Engineer: The target is a galectin from Myotis davidii: MRKGPAQHAVCFAFSVSPELHVDFHTEANKTIAFHFRVCFGKRVVMNIRQGGKWGQEVQSTVMPFENGHHFDLAILVLLSEYQITVNGRHCYTFPHRIDPGSVKMIRVWRDVSLTSVTVA

The starting minibinder is: GVLFRLSLGLPTDPNYRNGYQIFIEGGRITGLAPYPVPRRRPTEEERRRLSEEELRELRERLEEELEEEEERPFERNAAEYYREERRRKRRRRQ

Predicted complex (target, then binder):
């Protein structure tokens, strides 16, 4: 049994430092109404960006994500907040700071592949 | 409320980062397009093969590409994205 933790861990866990970014963009210049960033195995950071400047971060160490595994991410836009569900379990909440009705585009990027997206 | 459901997995190319743009109007998806995120780091092969001066130049170029992407005008929908991408490709060839 030959498992070199340095060989495999360095390739995926340490050298990549995998992240997921989901950004809810408005039409206003450099403005993100909801920034959802997963630092796999570490933390989740949520924020806004307005006119190119970041707001006050909200961090969570709740980590339902396993790097290297498929997952479903559901983001429910309620009147007062976003509710974020990972694989059917509610994990995060982010109160609105910028009108969610102003969102025109969602970017999904970094170390993930998007298999499907739906809106209901 | 509006519910966005995303199914996500591993990236298909560990040396390149793929991104996606999902266009929204009236709580509905109106289109999809790639988000062509420039890579931010030299590859392992480039780190091995290039001199320190060449690596410095490459990092500078990668940073310039990222800055250009951040200044990119907001496209209203997927059709506008693809029209603008064709213009950008023509400019790069010139």
């Amino acid at each position: 049994m030959r498992k070199g933790p340095a060989q495999h861990a360095v390739c995926f866990a340490f050298s990549v430092s995998p992240e997921l970014h989901v950004d809810f963009h408005t039409e206003a210049n450099k403005t993100i109404a909801f920034h959802f960033r997963v630092c796999f195995g570490k933390r989740v950071v949520m924020n806004i960006r307005q006119g190119g400047k970041w707001g006050q971060e909200v961090q969570s160490t709740v980590m339902p994500f396993e790097n290297g595994h498929h997952f479903d991410l559901a983001i429910l836009v309620l009147l007062s907040e976003y509710q974020i569900t990972v694989n059917g379990r509610h994990c995060y909440t982010f109160p609105h700071r910028i009108d969610p009705g102003s969102v025109k585009m969602i970017r999904v990027w970094r170390d993930v592949s998007l298999t499907s997206v739906t809106v209901a | 409320g509006v519910l966005f459901r995303l199914s996500l997995g591993l990236p298909t190319d560990p040396n390149y980062r793929n991104g996606y743009q999902i266009f929204i109007e009236g709580g509905r998806i109106t289109g999809l397009a790639p988000y062509p995120v420039p890579r931010r780091r030299p590859t392992e092969e480039e780190r091995r093969r290039l001199s320190e001066e060449e690596l410095r130049e490459l990092r500078e170029r990668l940073e310039e590409e990222l800055e250009e992407e951040e200044e990119r005008p907001f496209e209203r929908n997927a059709a506008e994205y693809y029209r603008e991408e064709r213009r950008r490709k023509r400019r790069r060839r010139q």

Analyst: Every structure and binding outcome here is a prediction from modelling, not a measurement.

Engineer: If P11S goes into the binder, is the complex more or less stable?

Analyst: More stable, by prediction. In this binder loop, proline rests against target D111 and V112. Serine keeps the V112 contact and forms a backbone hydrogen bond with D111, plausibly because it has the amide hydrogen and flexibility that proline lacks. Binder T12 also gains contact with target P18 and D111. P11S is kept in the template, the best design so far, from which each trial starts.

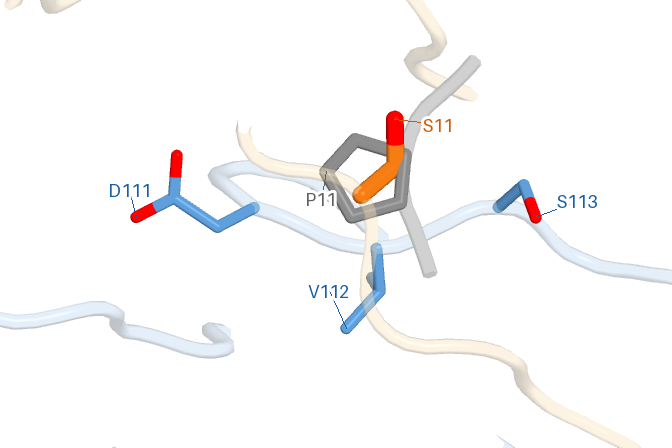
P11S beside target D111, V112 and S113, with the old side chain gray, the new one orange and target residues blue. These views use one predicted model apiece and draw its polar contacts as dashes; the text follows the consensus of the predictions, so the two can differ.

Engineer: Can you tell me whether F4Y with I24F improves or worsens binding?

Analyst: The pair worsens predicted binding. In the binder's first strand, tyrosine keeps phenylalanine's contacts with target F24, V77, I106 and V119. In the second strand, position 24 trades packing against target K104 for M105 and V119. Burying a hydroxyl among nonpolar residues may be costly, as may the bulk at 24, but the effects can't be separated.

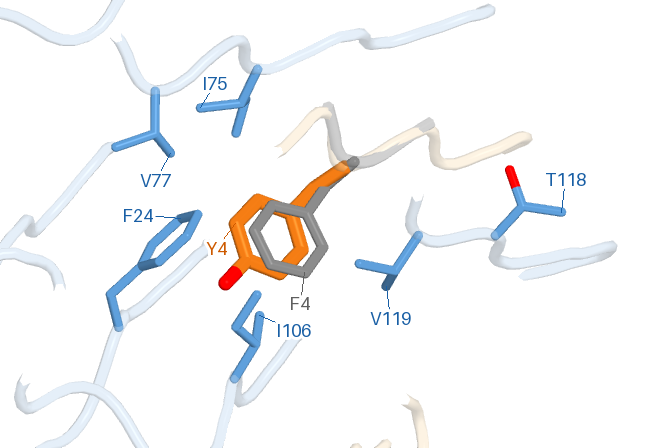
F4Y among target F24, V77, I106 and V119.

Engineer: Does L8R with I22L strengthen binding?

Analyst: No, predicted binding gets far weaker. Binder L8, in the first strand, fills a hydrophobic pocket of target L20, F71, L73, V112 and L114. Arginine instead lies against target F40 and N67, the backbone bond to F71 disappears, and the binder shifts. Position 22 keeps its second-strand contacts, so the likelier cause is a charge that the pocket cannot accommodate.

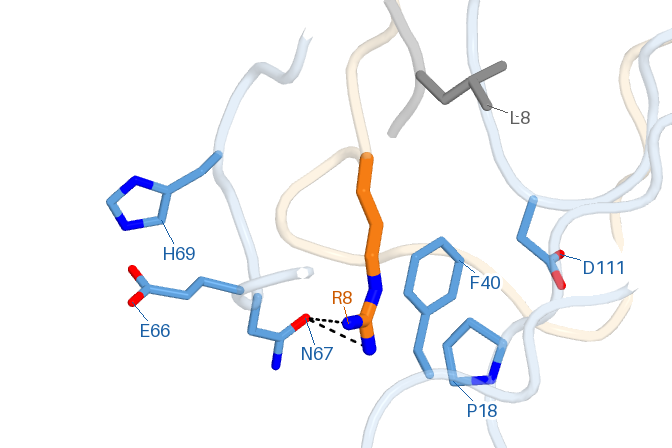
L8R near target F40, E66 and N67, with the old binder laid onto the new pose.

Engineer: What does R72K do to the strength of the complex?

Analyst: Nothing notable is predicted. This arginine on the binder's second helix only grazes target R107, and lysine makes no lasting contact. Keeping the charge at such a peripheral site would be expected to matter little. The template keeps R72.

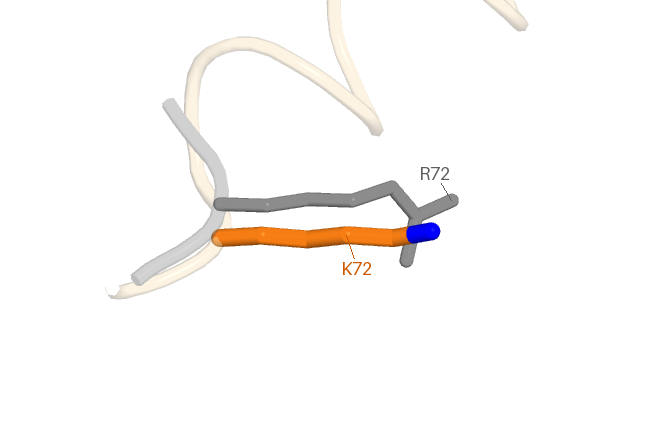
R72K, with no target residue close enough to be drawn.

Engineer: After L8H and Y35D, how well does this binder bind?

Analyst: Far less well than the template, the prediction says. Histidine keeps the backbone bond to target F71 but loses L20, L73 and L114, suggesting that a polar ring suits the pocket poorly. In a binder loop, aspartate 35 forms a salt bridge with target R107 but gives up tyrosine's contact with W109. Either mutation could contribute.

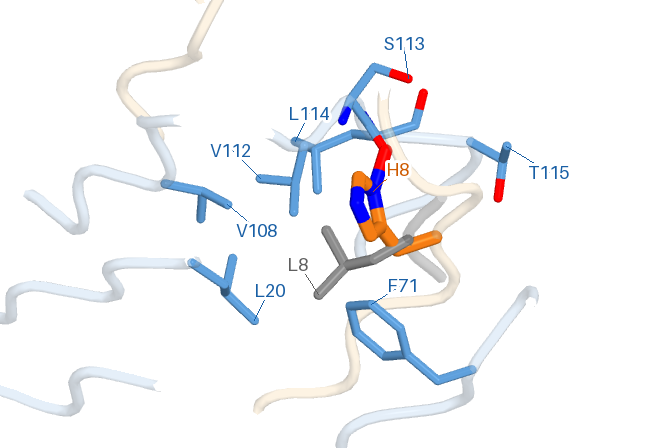
L8H among target L20, F71, V112 and S113.

Engineer: Would L8F with R41N make the complex more or less stable?

Analyst: Less stable, as modelled. Phenylalanine retains leucine's pocket partners and also reaches target V108. Binder loop residue 41 loses its salt bridge to target D111 and moves its hydrogen bond from target V16 to S15. Binder S11 also loses its backbone bond to D111. The ring seems to fit, so the cost may lie in those loop losses, though neither mutation is isolated.

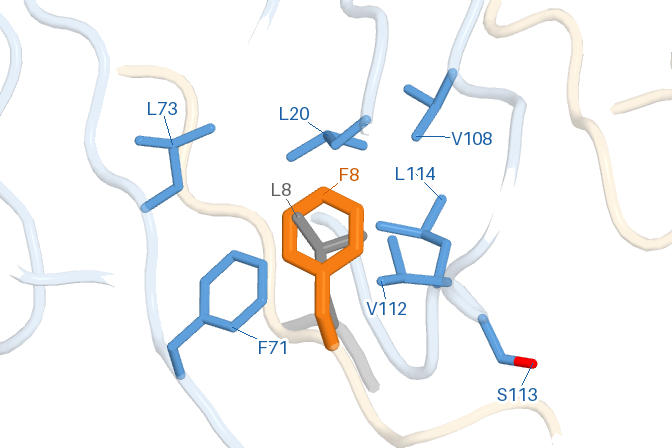
L8F among target L20, F71, L73, V108, V112 and L114.

Engineer: Does L6K improve or worsen binding?

Analyst: It worsens predicted binding greatly. Binder L6 points from the first strand toward target V22, L73, L114 and V117. Lysine keeps the backbone bond to L73 and touches V108, but no longer packs against V22 or L73. Binder F4 also loses target F24 and V77. Placing a charge in these greasy surroundings is the probable penalty.

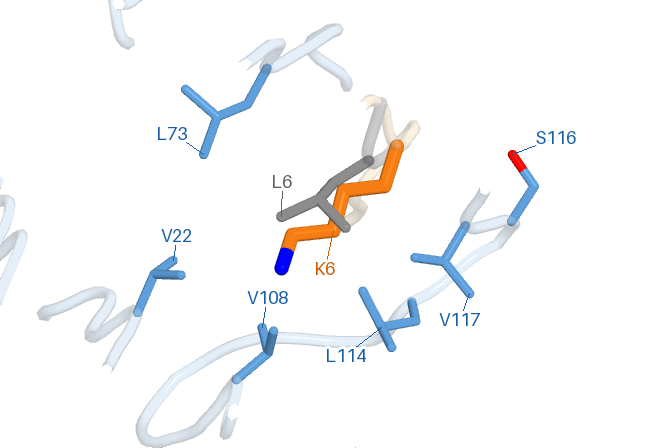
L6K among target V22, L73, V108, L114 and V117.

Engineer: Do L8Y and E70K strengthen binding?

Analyst: No, computed binding gets weaker. Tyrosine sits outside leucine's pocket, against target P18, F40, E66 and N67, perhaps because its hydroxyl is hard to bury. On the binder's second helix, position 70 still touches target W109, but exchanges one like-charge neighbour, target D23, for another, R110. Their shares of the loss are unclear, and the template still carries only P11S.

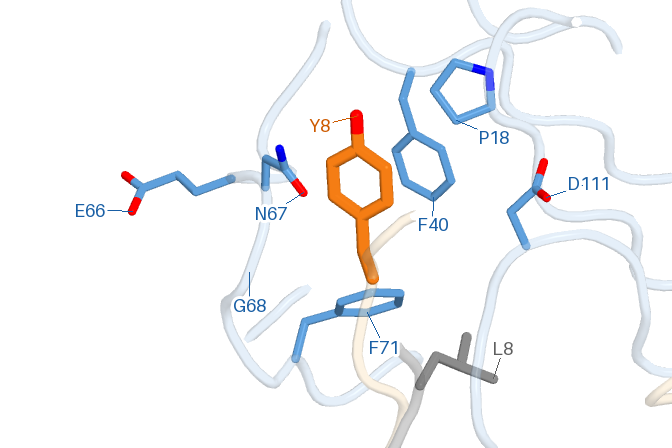
L8Y near target P18, F40, E66 and N67, with the old binder laid onto the new pose.

Engineer: What do V2L and Q21L do to the strength of the complex?

Analyst: They are predicted to strengthen it. Near the binder's N-terminus, leucine 2 keeps the backbone bond to target V77 and now reaches V119. In the second strand, leucine 21 replaces a hydrogen bond to target R107 with packing against it, while staying on M105. Added nonpolar contact may explain the gain, though neither mutation can take the credit alone. Both join the template.

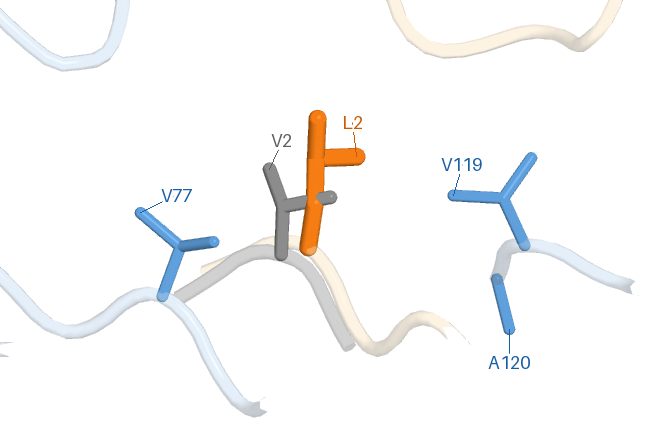
V2L beside target V77, V119 and A120.

Engineer: After L6F, how well does the binder bind?

Analyst: Probably less well, going by the prediction. The ring keeps leucine's contacts with target L114 and V117 and adds L73, I75, I106 and V108. Elsewhere, binder R17 and N18 lose their hold on target R110. The local contacts don't explain the drop, and touching more residues is evidently no guarantee of a gain.

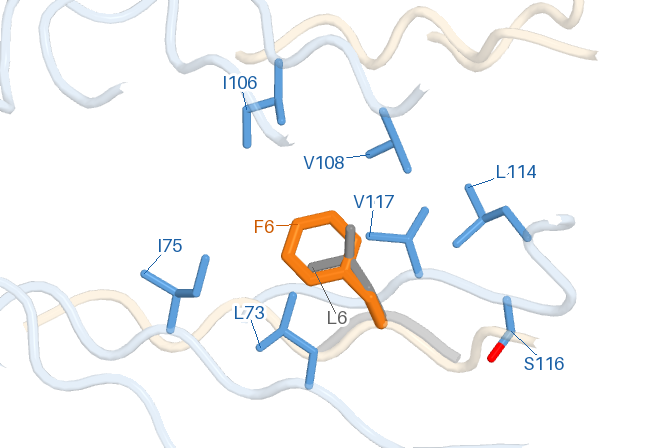
L6F among target L73, I75, I106, V108, L114 and V117.

Engineer: With L2M and E52S, would the complex be more or less stable?

Analyst: Less stable, by prediction. Methionine lies against target V77 instead of V119, and the binder's R17 and N18 again lose target R110. Position 52, in the second helix, has no persistent target contact either way. Leucine's fit against V119 may matter, but an indirect effect of serine remains possible.

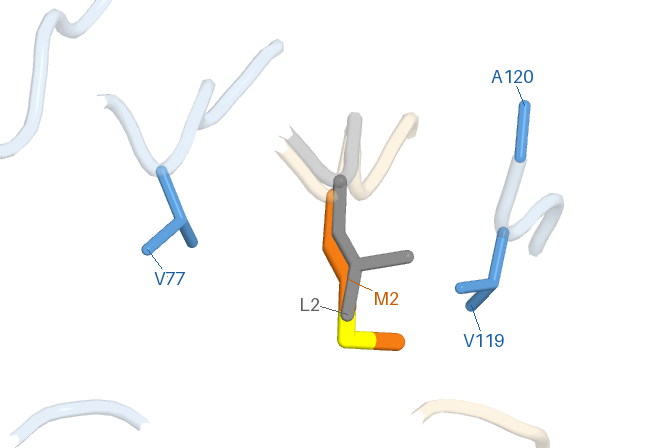
L2M beside target V77, V119 and A120.

Engineer: Can you tell me whether F4V with F74Q improves or worsens binding?

Analyst: It makes modelled binding far worse. Valine still touches target F24, I106 and V119 but loses V77. On the binder's second helix, F74 covers target H25, N29, M105 and R107, whereas glutamine only brushes M105. Both mutations remove an aromatic ring, and both probably reduce the buried surface.

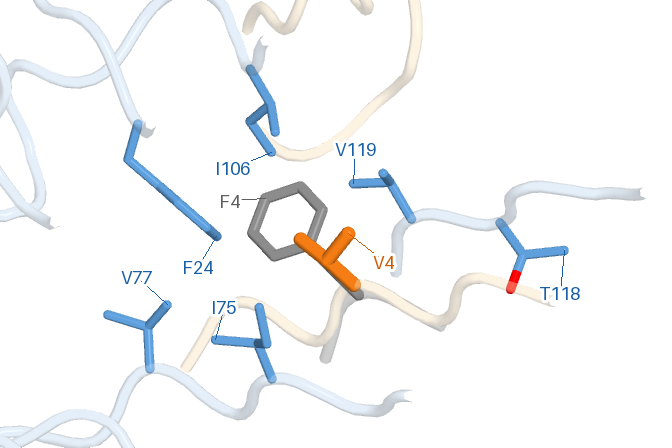
F4V among target F24, V77, I106 and V119.

Engineer: Does E69L with Y82W strengthen binding?

Analyst: No, expected binding stays about the same. Both sit in the binder's second helix. Position 69 makes no stable target contact before or after. Tyrosine 82 skims target K104 and M105, and tryptophan settles against K104, apparently too peripheral a contact to matter. Neither is kept.

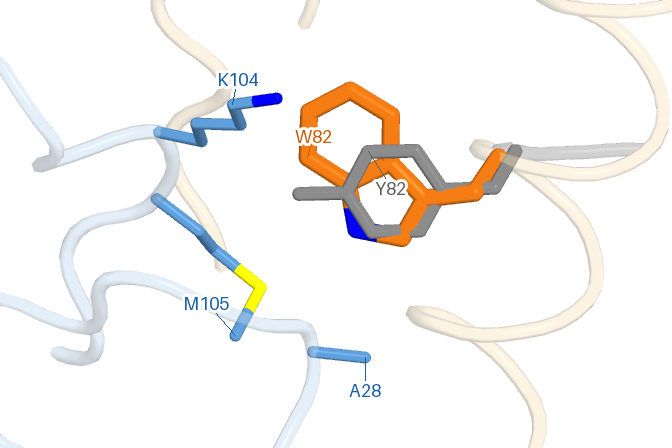
Y82W near target A28, K104 and M105.

Engineer: What do E52P and P73A do to the strength of the complex?

Analyst: They strengthen it in the prediction. Neither of these second-helix positions holds a target contact before or after, so contacts don't explain the gain. Proline is often tolerated near a helix's start but disruptive further in, where alanine fits well, so the pair might steady the helix. Both enter the template.

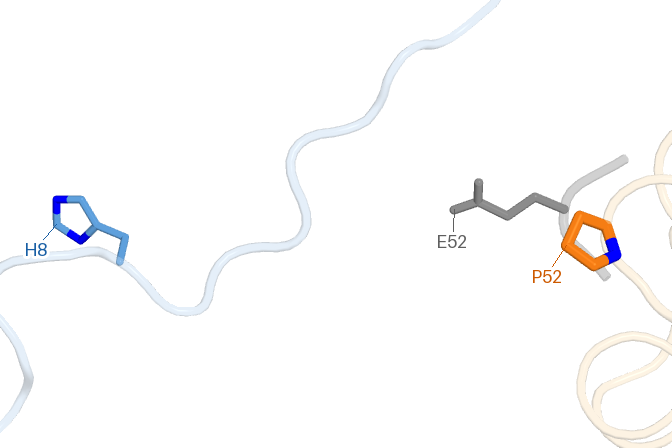
E52P with target H8.

Engineer: After L6F and P42V, how well does this template bind?

Analyst: About as well as before, as computed. Leucine 6 here touches target V108 and L114, and phenylalanine adds L73, I75, I106 and V117. Binder loop position 42 doesn't engage the target with either residue. Crowding might offset the ring's extra contact. The template is unchanged.

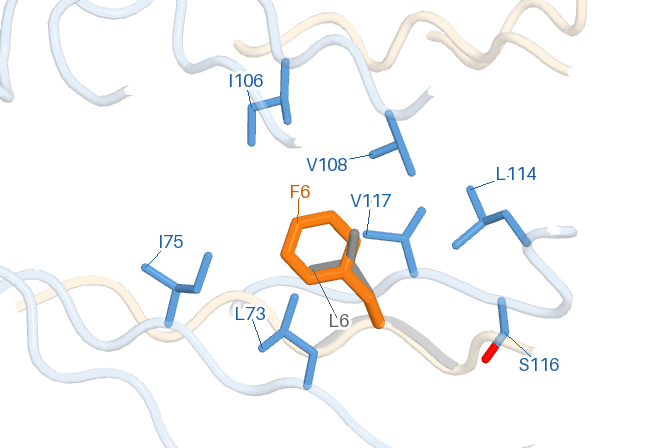
L6F surrounded by target L73, I75, I106, V108, L114 and V117.

Engineer: If L6F goes in with Y82W, is the complex more or less stable?

Analyst: About equally stable, by prediction. Phenylalanine makes the same broader contacts, and position 82 goes from skimming target K104 and M105 to resting against E27 and K104. Neither larger ring appears to add anything overall, consistent with their earlier trials, and neither is kept.

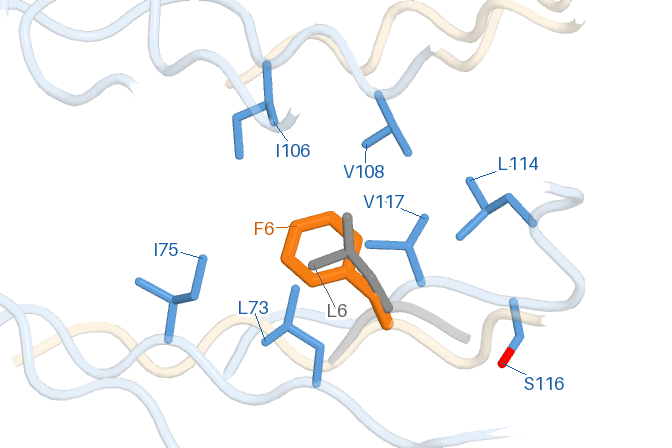
L6F next to target L73, I75, I106, V108, L114 and V117.

Engineer: Which design is best overall?

Analyst: The one carrying V2L, P11S, Q21L, E52P and P73A, predicted to bind far better than the start: GLLFRLSLGLSTDPNYRNGYLIFIEGGRITGLAPYPVPRRRPTEEERRRLSPEELRELRERLEEELEEEEERAFERNAAEYYREERRRKRRRRQ

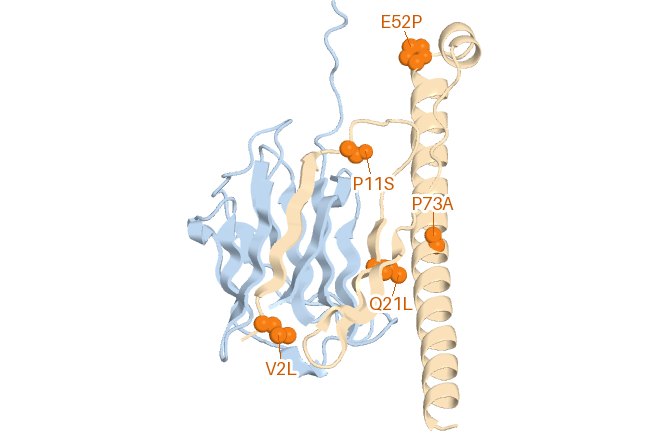
The final complex, with the target pale blue, the binder pale orange and side chains that differ from the start as orange spheres.

Engineer: What does this target want from a binder?

Analyst: The predictions favor a first strand that pairs its backbone with target F71 to V77 on one side and S113 to A120 on the other, while filling hydrophobic pockets. That means phenylalanine at binder position 4 and leucine at 6 and 8. At either end, they favor binder L2 against target V119 and binder S11 bonding to the backbone of target D111.

In the favored design, binder Y20, I22 and I24 pair with target V108, I106 and K104. Nonpolar binder residues L21, F23 and F74 cover target M105, while the binder's acidic E63, E70 and E71 form salt bridges with target R110 or R107. Several of these positions are never varied, so their support comes from modelled contacts alone.

The predictions argue most against charged or polar residues at binder positions 6 and 8, and against removing the rings at 4 and 74 together. Larger aromatics at 4, 6, 8 or 24 bring no predicted gain in the combinations tried. Away from the interface, they favor proline at 52 together with alanine at 73.